Nanobody edits against a cupin domain: reading an interface side chain by side chain

The surface that this binder covers is a mixed one: oily side chains sit on strands and loops, with acidic and basic groups scattered among them. It belongs to a cupin type-2 domain-containing protein from Bacteroidota. The binder is a nanobody, a single antibody domain that makes contact mostly through three loops, CDR1, CDR2 and CDR3. All structures and outcomes here come from computation; none has been measured in a laboratory. Residues are numbered sequentially along each chain as shown, not by an antibody numbering scheme.

Target sequence: MRSLFFVCIFLIAGRSAAAQTIFHLQEVVVPEDAGNIYVQKLSEDTLTSSYFIQVRDTVRRHYHAHHTEQIFVLEGSGIMFIGTENHEIQAGDYFLIPVGTEHAVRSTGNVPLQVLSIQSPFFDGKDRIFTDE

Starting nanobody, the first reference: QVQLVESGGGLVQAGGSLRLSCVVSGSIPNIASMGWYRQAPGKQRELVAAISDGGNTDYVDSVKGRFTISKDNAKKTVYLQMNSLKPEDTADYFCNLNPLNPNEPPVWGQGTQVTVSS

Folding the sequences together gives this model.
């Protein structure tokens, strides 16, 4: 079993240290002490960012005021709440969450839900608005 | 608990400069971005500048060319260099941290006052 160490080095502007060009997403190692949510950044430039996300239980209801999000389900199953609709999702499914659209997810299978998430423009967390209060 | 502590505010004449610092300490989450917001009396808090984990920056139009956000990951510190200050820049300035985890809410500092005299 190989351990991959990401070394982020910010020595010179514009150099992407420790960047991995090819990810074998089935081989991503989630730490044993990860809780409900594990997020690993895969890529970022000014136009997009992408993430591997594992969900053991739930993601809270929220929307992104200035981002669209594209999701590809890598493993597991769940119930996806998008706007006012509920959808069962499973490995191999693809969907888009439009900007400003409330969404949430609950993992329902025997294994954690794992997804590829692509956000446009790049994600910075500034526009995530919780709506479950 | 993660904590954000701002410093570097104060009184300065118009045209002057200040550098704000925000030190991050405690149980630091994985960060999507950090930034600076400001709030003048009677106004809503507004974004001033932000920097993503990947180094992408964003500025409100009124500060472009005058303010520069930067970070020093080794010192766990985010800076706002404020040049060519105007009376309109007078406000409380708040450091902000947006976690990467979709279930975690934003974190705010206590603020530091910047007053620009004409």
């Amino acid at each position: 079993m190989r351990s991959l160490f990401f070394v982020c080095i910010f020595l010179i502007a514009g150099r992407s240290a420790a960047a991995q060009t090819i990810f074998h997403l089935q081989e991503v190692v989630v730490p044993e002490d990860a809780g409900n949510i594990y997020v690993q950044k895969l890529s970022e430039d000014t136009l997009t960012s992408s993430y591997f996300i594992q969900v053991r239980d739930t993601v809270r209801r929220h929307y992104h005021a200035h981002h669209t999000e594209q999701i590809f389900v890598l493993e597991g199953s769940g119930i996806m709440f998008i706007g006012t609709e509920n959808h069962e999702i499973q490995a191999g499914d693809y969907f888009l969450i439009p900007v400003g659209t409330e969404h949430a997810v609950r993992s329902t299978g025997n294994v954690p839900l794992q997804v590829l998430s692509i956000q446009s423009p790049f994600f910075d967390g500034k526009d995530r608005i919780f709506t479950d209060e | 608990q993660v904590q954000l502590v701002e410093s570097g505010g104060g009184l300065v004449q118009a045209g002057g400069s200040l550098r704000l610092s925000c030190v991050v300490s405690g149980s630091i989450p994985n960060i999507a971005s950090m930034g600076w917001y400001r709030q003048a009396p009677g106004k809503q808090r507004e974004l001033v500048a932000a920097i993503s984990d990947g180094g992408n920056t964003d500025y409100v139009d009124s500060v472009k060319g005058r303010f520069t956000i930067s970070k020093d990951n080794a010192k766990k510190t985010v800076y706002l260099q404020m040049n060519s200050l105007k009376p309109e820049d007078t406000a409380d300035y708040f450091c902000n941290l947006n976690p990467l985890n979709p279930n975690e809410p934003p974190v705010w500092g206590q603020g530091t006052q910047v007053t620009v005299s004409s």

On the target, Ile37, Val39, Tyr51, Val59, Phe122, Phe123 and Phe130 supply the oily parts. Glu44 and Asp124 are acidic; Lys41, Lys126 and Arg128 are basic. In the starting model, the binder's CDR1 lies on Phe123 and Asp124, its CDR2 faces Lys41, Glu44 and Phe122, and its CDR3 runs along Ile37, Val59 and Arg128.

The first round makes N30S/S33Q in CDR1. Asn30 only grazes the target's Val39, while the side chain of Ser33 hydrogen-bonds to the backbone of Asp124. The edited design is far inferior by the score, so the reference stays as it was. Ser30 has no lasting contact. Gln33 rests against Asp124 and Lys126 but loses the hydrogen bond, and Ala50 comes away from Lys126. The lost polar contact is a likely contributor, though the two edits are not separated.

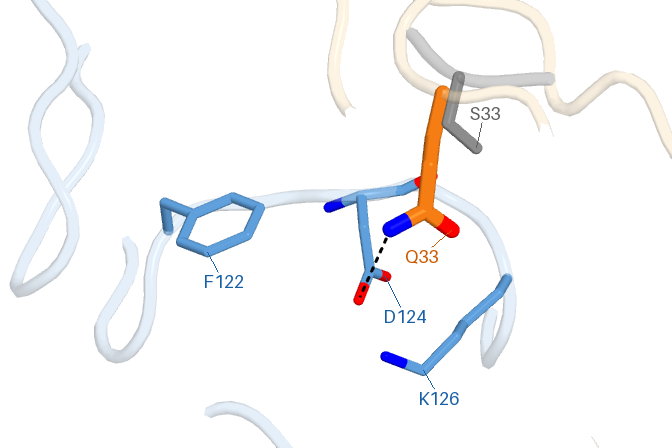
S33Q beside target residues Phe122, Asp124 and Lys126, with the old side chain in gray, the new one in orange and the target in blue. Dashes in these pictures mark polar contacts in a single prediction; the description keeps to bonds found in a majority of the models.

The next round pairs A32T in CDR1 with S52A in CDR2. Ala32 sits against Phe123 and Asp124; Ser52 hydrogen-bonds to Glu44 and touches Phe122. Predicted affinity is lower, and the reference is kept. Thr32 meets the same two residues as before, but Ala52 has no polar group to offer Glu44 and makes only slight contact with Phe122 and Asp124. That missing partner for an acidic residue probably matters. The backbone hydrogen bond from Leu100 to Arg128 is lost as well.

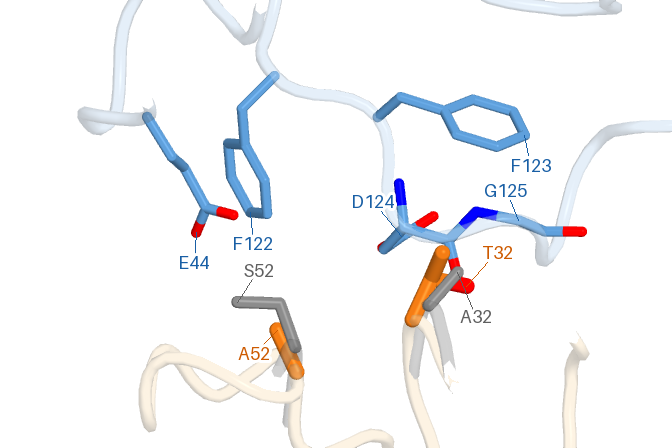
A32T and S52A near target residues Glu44, Phe122, Phe123 and Asp124.

A32L/D53S/G54R/E104V is a broader set. Ala32 has the contacts just described, Asp53 forms a salt bridge with Lys41, Gly54 lightly touches Lys41 and Glu44, and Glu104 in CDR3 skims Arg128 and Phe130. By the score the combination is far inferior, and nothing is carried forward. The model gives no reliable placement, so there are no new contacts to interpret. One possible factor is the loss of Asp53's negative charge opposite Lys41 while Arg54 adds a positive one nearby.

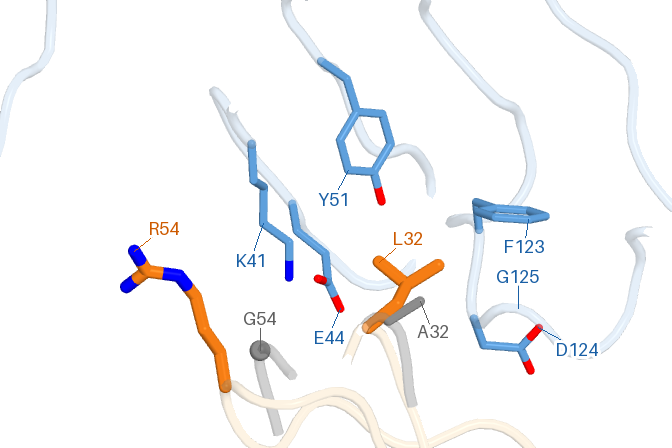
A32L and G54R near target residues Lys41, Glu44, Tyr51, Phe123 and Asp124.

This round tries A50D/G54W in CDR2 with P102H/N103Y in CDR3. Ala50 packs against Lys126, and Pro102 against Ile37 and Val59. Asn103 is busier: its side chain hydrogen-bonds to the backbone of Thr58 and Arg60, and its own backbone bonds to Arg60. Predicted affinity is much lower and the reference does not change. With no dependable pose, the cause cannot be assigned; two large aromatic side chains in place of smaller ones may simply be hard to fit.

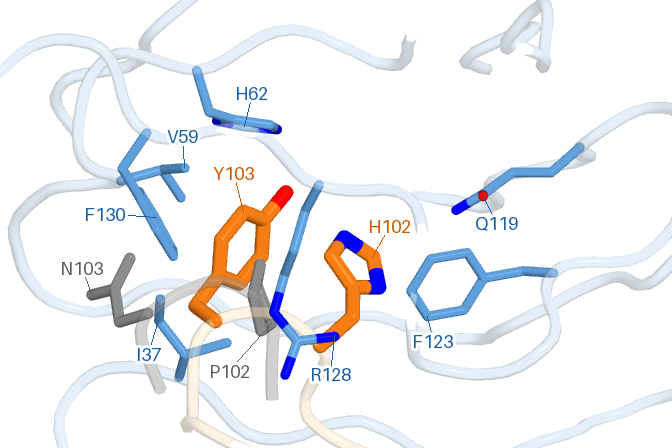
P102H and N103Y near target residues Ile37, Val59, His62, Arg128 and Phe130.

A50T/N98Y changes one residue in CDR2 and one in CDR3. Ala50 lies on Lys126, and Asn98 on Gly125. The pair is superior by the score, and both edits join the reference. Thr50 makes only light contact with Asp124 and Lys126, whereas Tyr98 packs on both Gly125 and Lys126, perhaps because its larger ring covers more surface. Elsewhere, the backbone of Gly54 gains a hydrogen bond to Glu44, and Pro102 reaches Arg128. The edits arrive together, so neither can claim the gain.

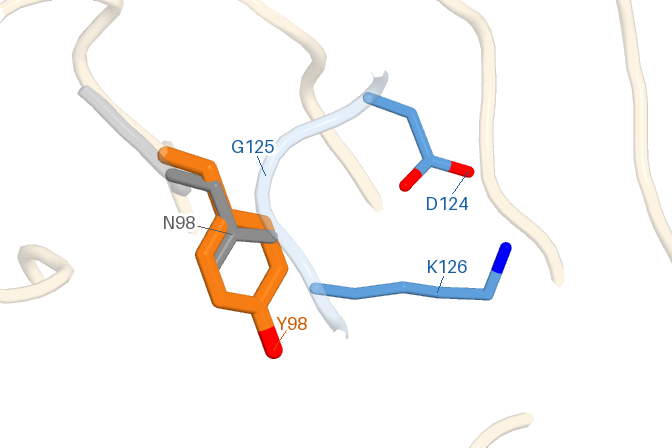
N98Y near target residues Asp124, Gly125 and Lys126.

Four CDR3 positions change in Y98N/N101Q/N103F/E104L. Tyr98 covers Gly125 and Lys126; Asn101 packs on Ile37 and bonds through its backbone to Arg128; Asn103 holds Thr58 and Arg60; Glu104 barely meets Arg128 and Phe130. The result is far inferior by the score, and the reference stands. No trustworthy pose emerges. Phe103 cannot form the side-chain hydrogen bonds that Asn103 made, which may contribute.

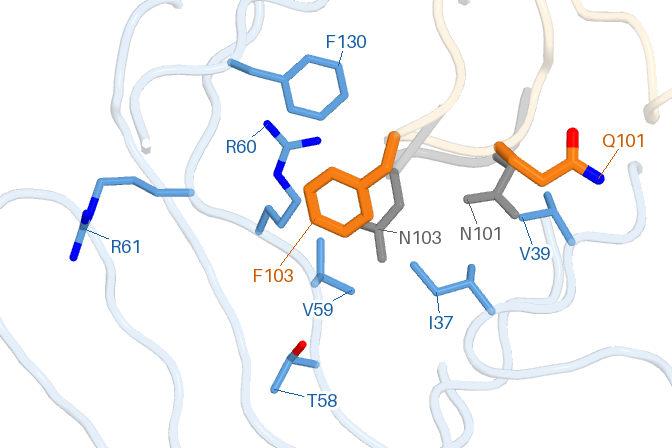
N101Q and N103F near target residues Ile37, Thr58, Val59 and Arg60.

A32L/P102I/N103D is the next set. Ala32 touches Phe123 and Asp124, Pro102 packs on Ile37, Val59 and Arg128, and Asn103 keeps its bonds to Thr58 and Arg60. Predicted affinity is higher, and all three edits enter the reference. Leu32 adds contact with Tyr51. Ile102 now packs on Ile37, His62, Arg128 and Phe130, while Asp103 exchanges its old partners for a hydrogen bond to Asn36 and packing on Ile37. Thr50 gains a hydrogen bond to Asp124, and Asn101's side chain gains one to the backbone of Ile37. There are losses too: Asp58's salt bridge with Lys126, Pro99's backbone bond to Arg128 and Leu100's contact with Phe123. Larger oily side chains on an oily patch are a plausible reason for the net gain.

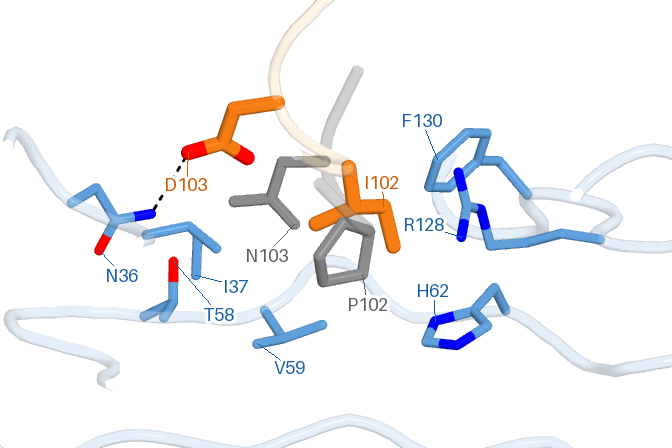
P102I and N103D near target residues Asn36, Ile37, His62, Arg128 and Phe130.

G35Q/D53W/D103Y touches all three loops. Gly35 just reaches Lys126, Asp53 pairs with Lys41, and Asp103 bonds to Asn36. This version is far inferior by the score; the reference is retained. The model cannot place it with confidence. Trp53 and Tyr103 both replace a charged side chain with a bulky aromatic one, so lost charge pairing and crowding are both possible.

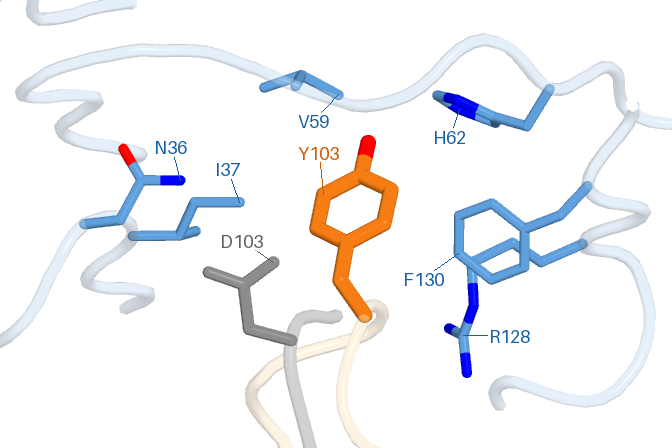
D103Y near target residues Asn36, Ile37, Val59 and His62.

Y98A/I102P/D103N restores the starting residues at 102 and 103 and shortens 98. In the reference, Tyr98 covers Gly125 and Lys126, Ile102 spans Ile37, His62, Arg128 and Phe130, and Asp103 bonds to Asn36. Predicted affinity is much lower, leaving the reference in place. Ala98 keeps only Gly125 and Pro102 only Ile37. Asn103 returns to Thr58, Val59 and Arg60. The hydrogen bonds from Gly54 to Glu44 and from Asn101 to Ile37 vanish, as does Asn56's packing on Thr46. The reduced oily contact at 102 is a probable part of the cost.

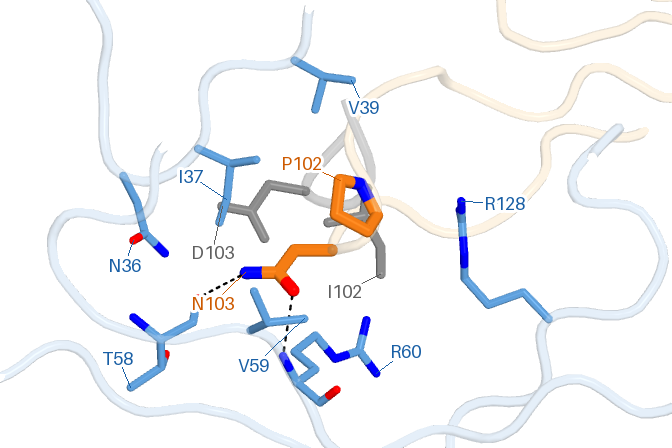
I102P and D103N near target residues Asn36, Ile37, Thr58, Val59 and Arg60.

D53S/Y98T tests two smaller polar side chains. Asp53 forms its salt bridge with Lys41, and Tyr98 packs on Gly125 and Lys126. The score puts the pair level with the reference, which is left unchanged. Ser53 hydrogen-bonds to Lys41, and Thr98 keeps Gly125 while hydrogen-bonding to Lys126. Polar contact seems able to stand in for the lost charge and ring, although the two effects could also offset each other.

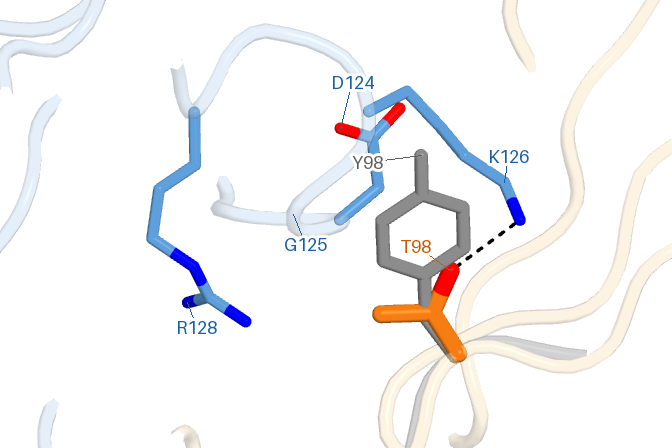
Y98T near target residues Asp124, Gly125 and Lys126.

G54S/T57E/I102L follows. Gly54 bonds through its backbone to Glu44, Thr57 grazes Phe122, and Ile102 has its broad oily contact. By the score this is far inferior, and no edit is kept. Ser54 bonds to Lys41 and rests on Glu44, but Glu57 finds no steady partner. Leu102 is left with Arg128 alone, and Asn101 no longer packs on Ile37. Asp58 regains its salt bridge with Lys126 yet lies close to the like-charged Asp124. The narrower oily contact at 102 may explain part of the drop.

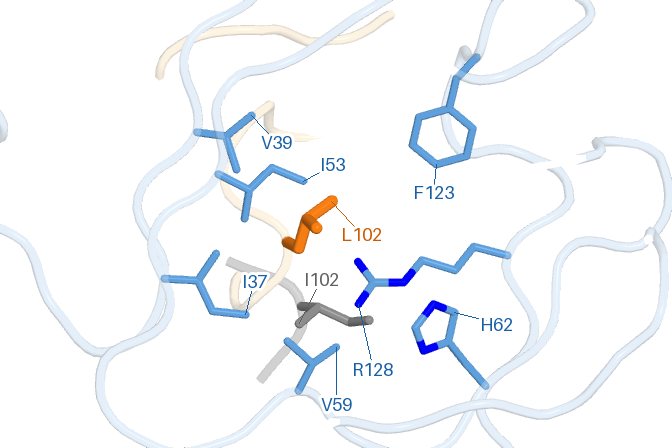
I102L near target residues Ile37, Val59, His62 and Arg128.

L32I/G35S looks mild on paper. Leu32 packs on Tyr51, Phe123 and Asp124; Gly35 barely meets Lys126. Even so, predicted affinity is much lower, and the reference holds. Ile32 loses Tyr51 and picks up Gly125, Ser35 touches Lys126 as lightly as Gly35 did, and Thr50 loses its bond to Asp124. These modest changes do not fully account for so large a drop.

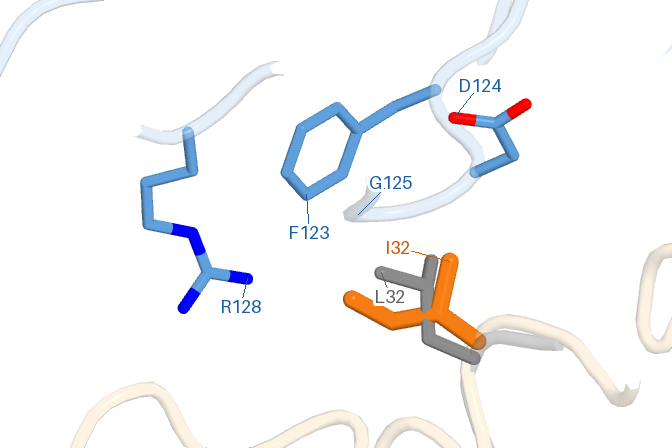
L32I near target residues Phe123, Asp124 and Gly125, with the old binder laid onto the new pose.

The set L32F/S33E/G35D/S52N again centers on CDR1. Leu32 and Gly35 have the contacts just given, Ser33 bonds to the backbone of Asp124 and to Lys126, and Ser52 bonds to Glu44. The design is far inferior by the score, and the reference is not replaced. No pose can be trusted. Glu33 would bring negative charge toward Asp124, a likely source of repulsion.

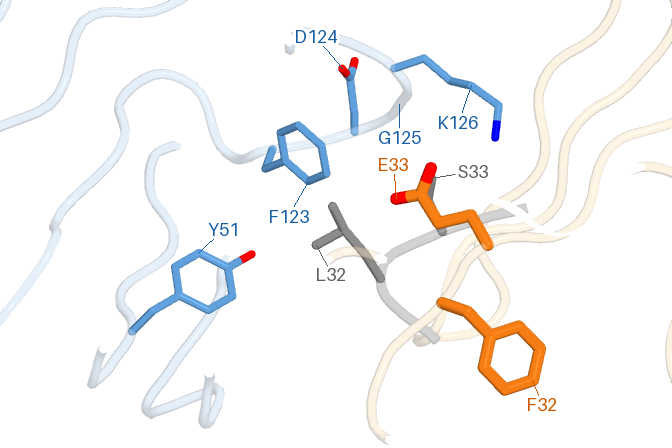
L32F and S33E near target residues Tyr51, Phe123, Asp124 and Lys126.

L32Y/G35L/S52K/L100I alters three loops. Besides the roles already described for 32, 35 and 52, Leu100 in CDR3 packs on Val39 and Tyr51. Predicted affinity is much lower, so the reference is unchanged. The whole binder shifts. Tyr32 has no steady contact, Ser33 loses Asp124, and Thr50 loses its bond there too. Lys52 packs on Glu44 and Phe122 without the former hydrogen bond. Leu35 reaches Gly125, and Ile100 gains Phe123 and a backbone bond to Arg128. Those gains evidently do not compensate in the model; the lost polar contacts with Asp124 may be one reason.

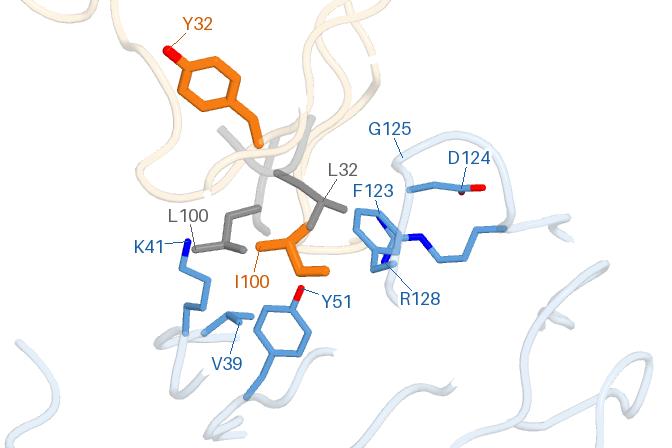
L32Y and L100I near target residues Val39, Tyr51, Phe123, Asp124 and Arg128.

D58N/Y98T/E104L/P106D combines one CDR2 edit with three in CDR3. Asp58 barely touches Phe122, Tyr98 packs on Gly125 and Lys126, and Glu104 and Pro106 have no steady target contact. The combination is superior by the score, and all four edits enter the reference. Asn58 lightly touches Phe122 and Asp124, Thr98 hydrogen-bonds to Lys126, and Leu104 and Asp106 still meet nothing steadily. Removing a negative charge near Asp124 may help, but the contacts leave much of the gain unexplained.

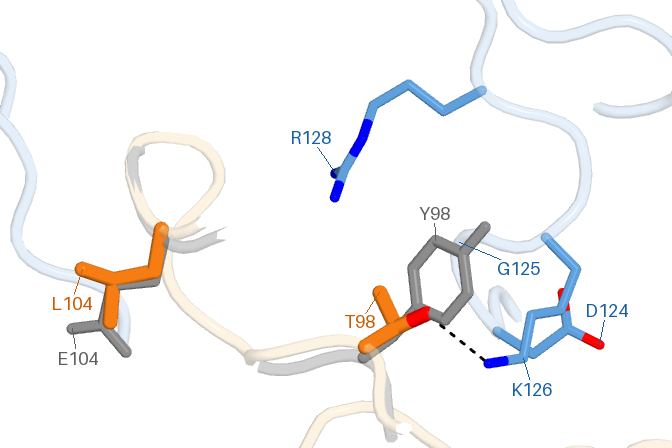
Y98T and E104L near target residues Asp124, Gly125, Lys126 and Arg128.

This last reference is the best design overall, and its predicted affinity is far higher than that of the start. It carries A32L, A50T, D58N, N98T, P102I, N103D, E104L and P106D.

Final nanobody: QVQLVESGGGLVQAGGSLRLSCVVSGSIPNILSMGWYRQAPGKQRELVATISDGGNTNYVDSVKGRFTISKDNAKKTVYLQMNSLKPEDTADYFCNLTPLNIDLPDVWGQGTQVTVSS

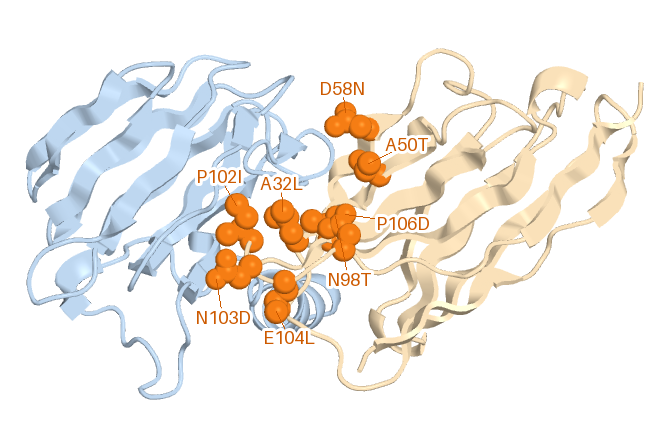
The whole final complex, with the target in pale blue, the binder in pale orange and the side chains that differ from the start as orange spheres.

What, then, does this target want from a binder? The predictions favor an oily side chain at 102 to cover Ile37, Val59 and Phe130: Ile serves in the best design, while sets containing Pro, His or Leu there fall behind. At 32, Leu suits Tyr51 and Phe123, and sets with Thr, Ile, Phe or Tyr all do worse. Asp103, bonded to Asn36, belongs to the better designs; aromatic residues there appear only in failures. Small polar Ser33 and Ser52 serve Asp124 and Glu44, and every set that replaces either one loses. Position 53 needs a polar partner for Lys41, with Asp and Ser both plausible. Position 98 tolerates Tyr or Thr beside Lys126. Gly35 and Gly54 are best left alone, since every set that alters them scores far worse. It also seems wise to avoid added negative charge near Asp124 and bulky aromatics in tight spots. Most edits were tried in company, so these are leanings of the model rather than settled rules.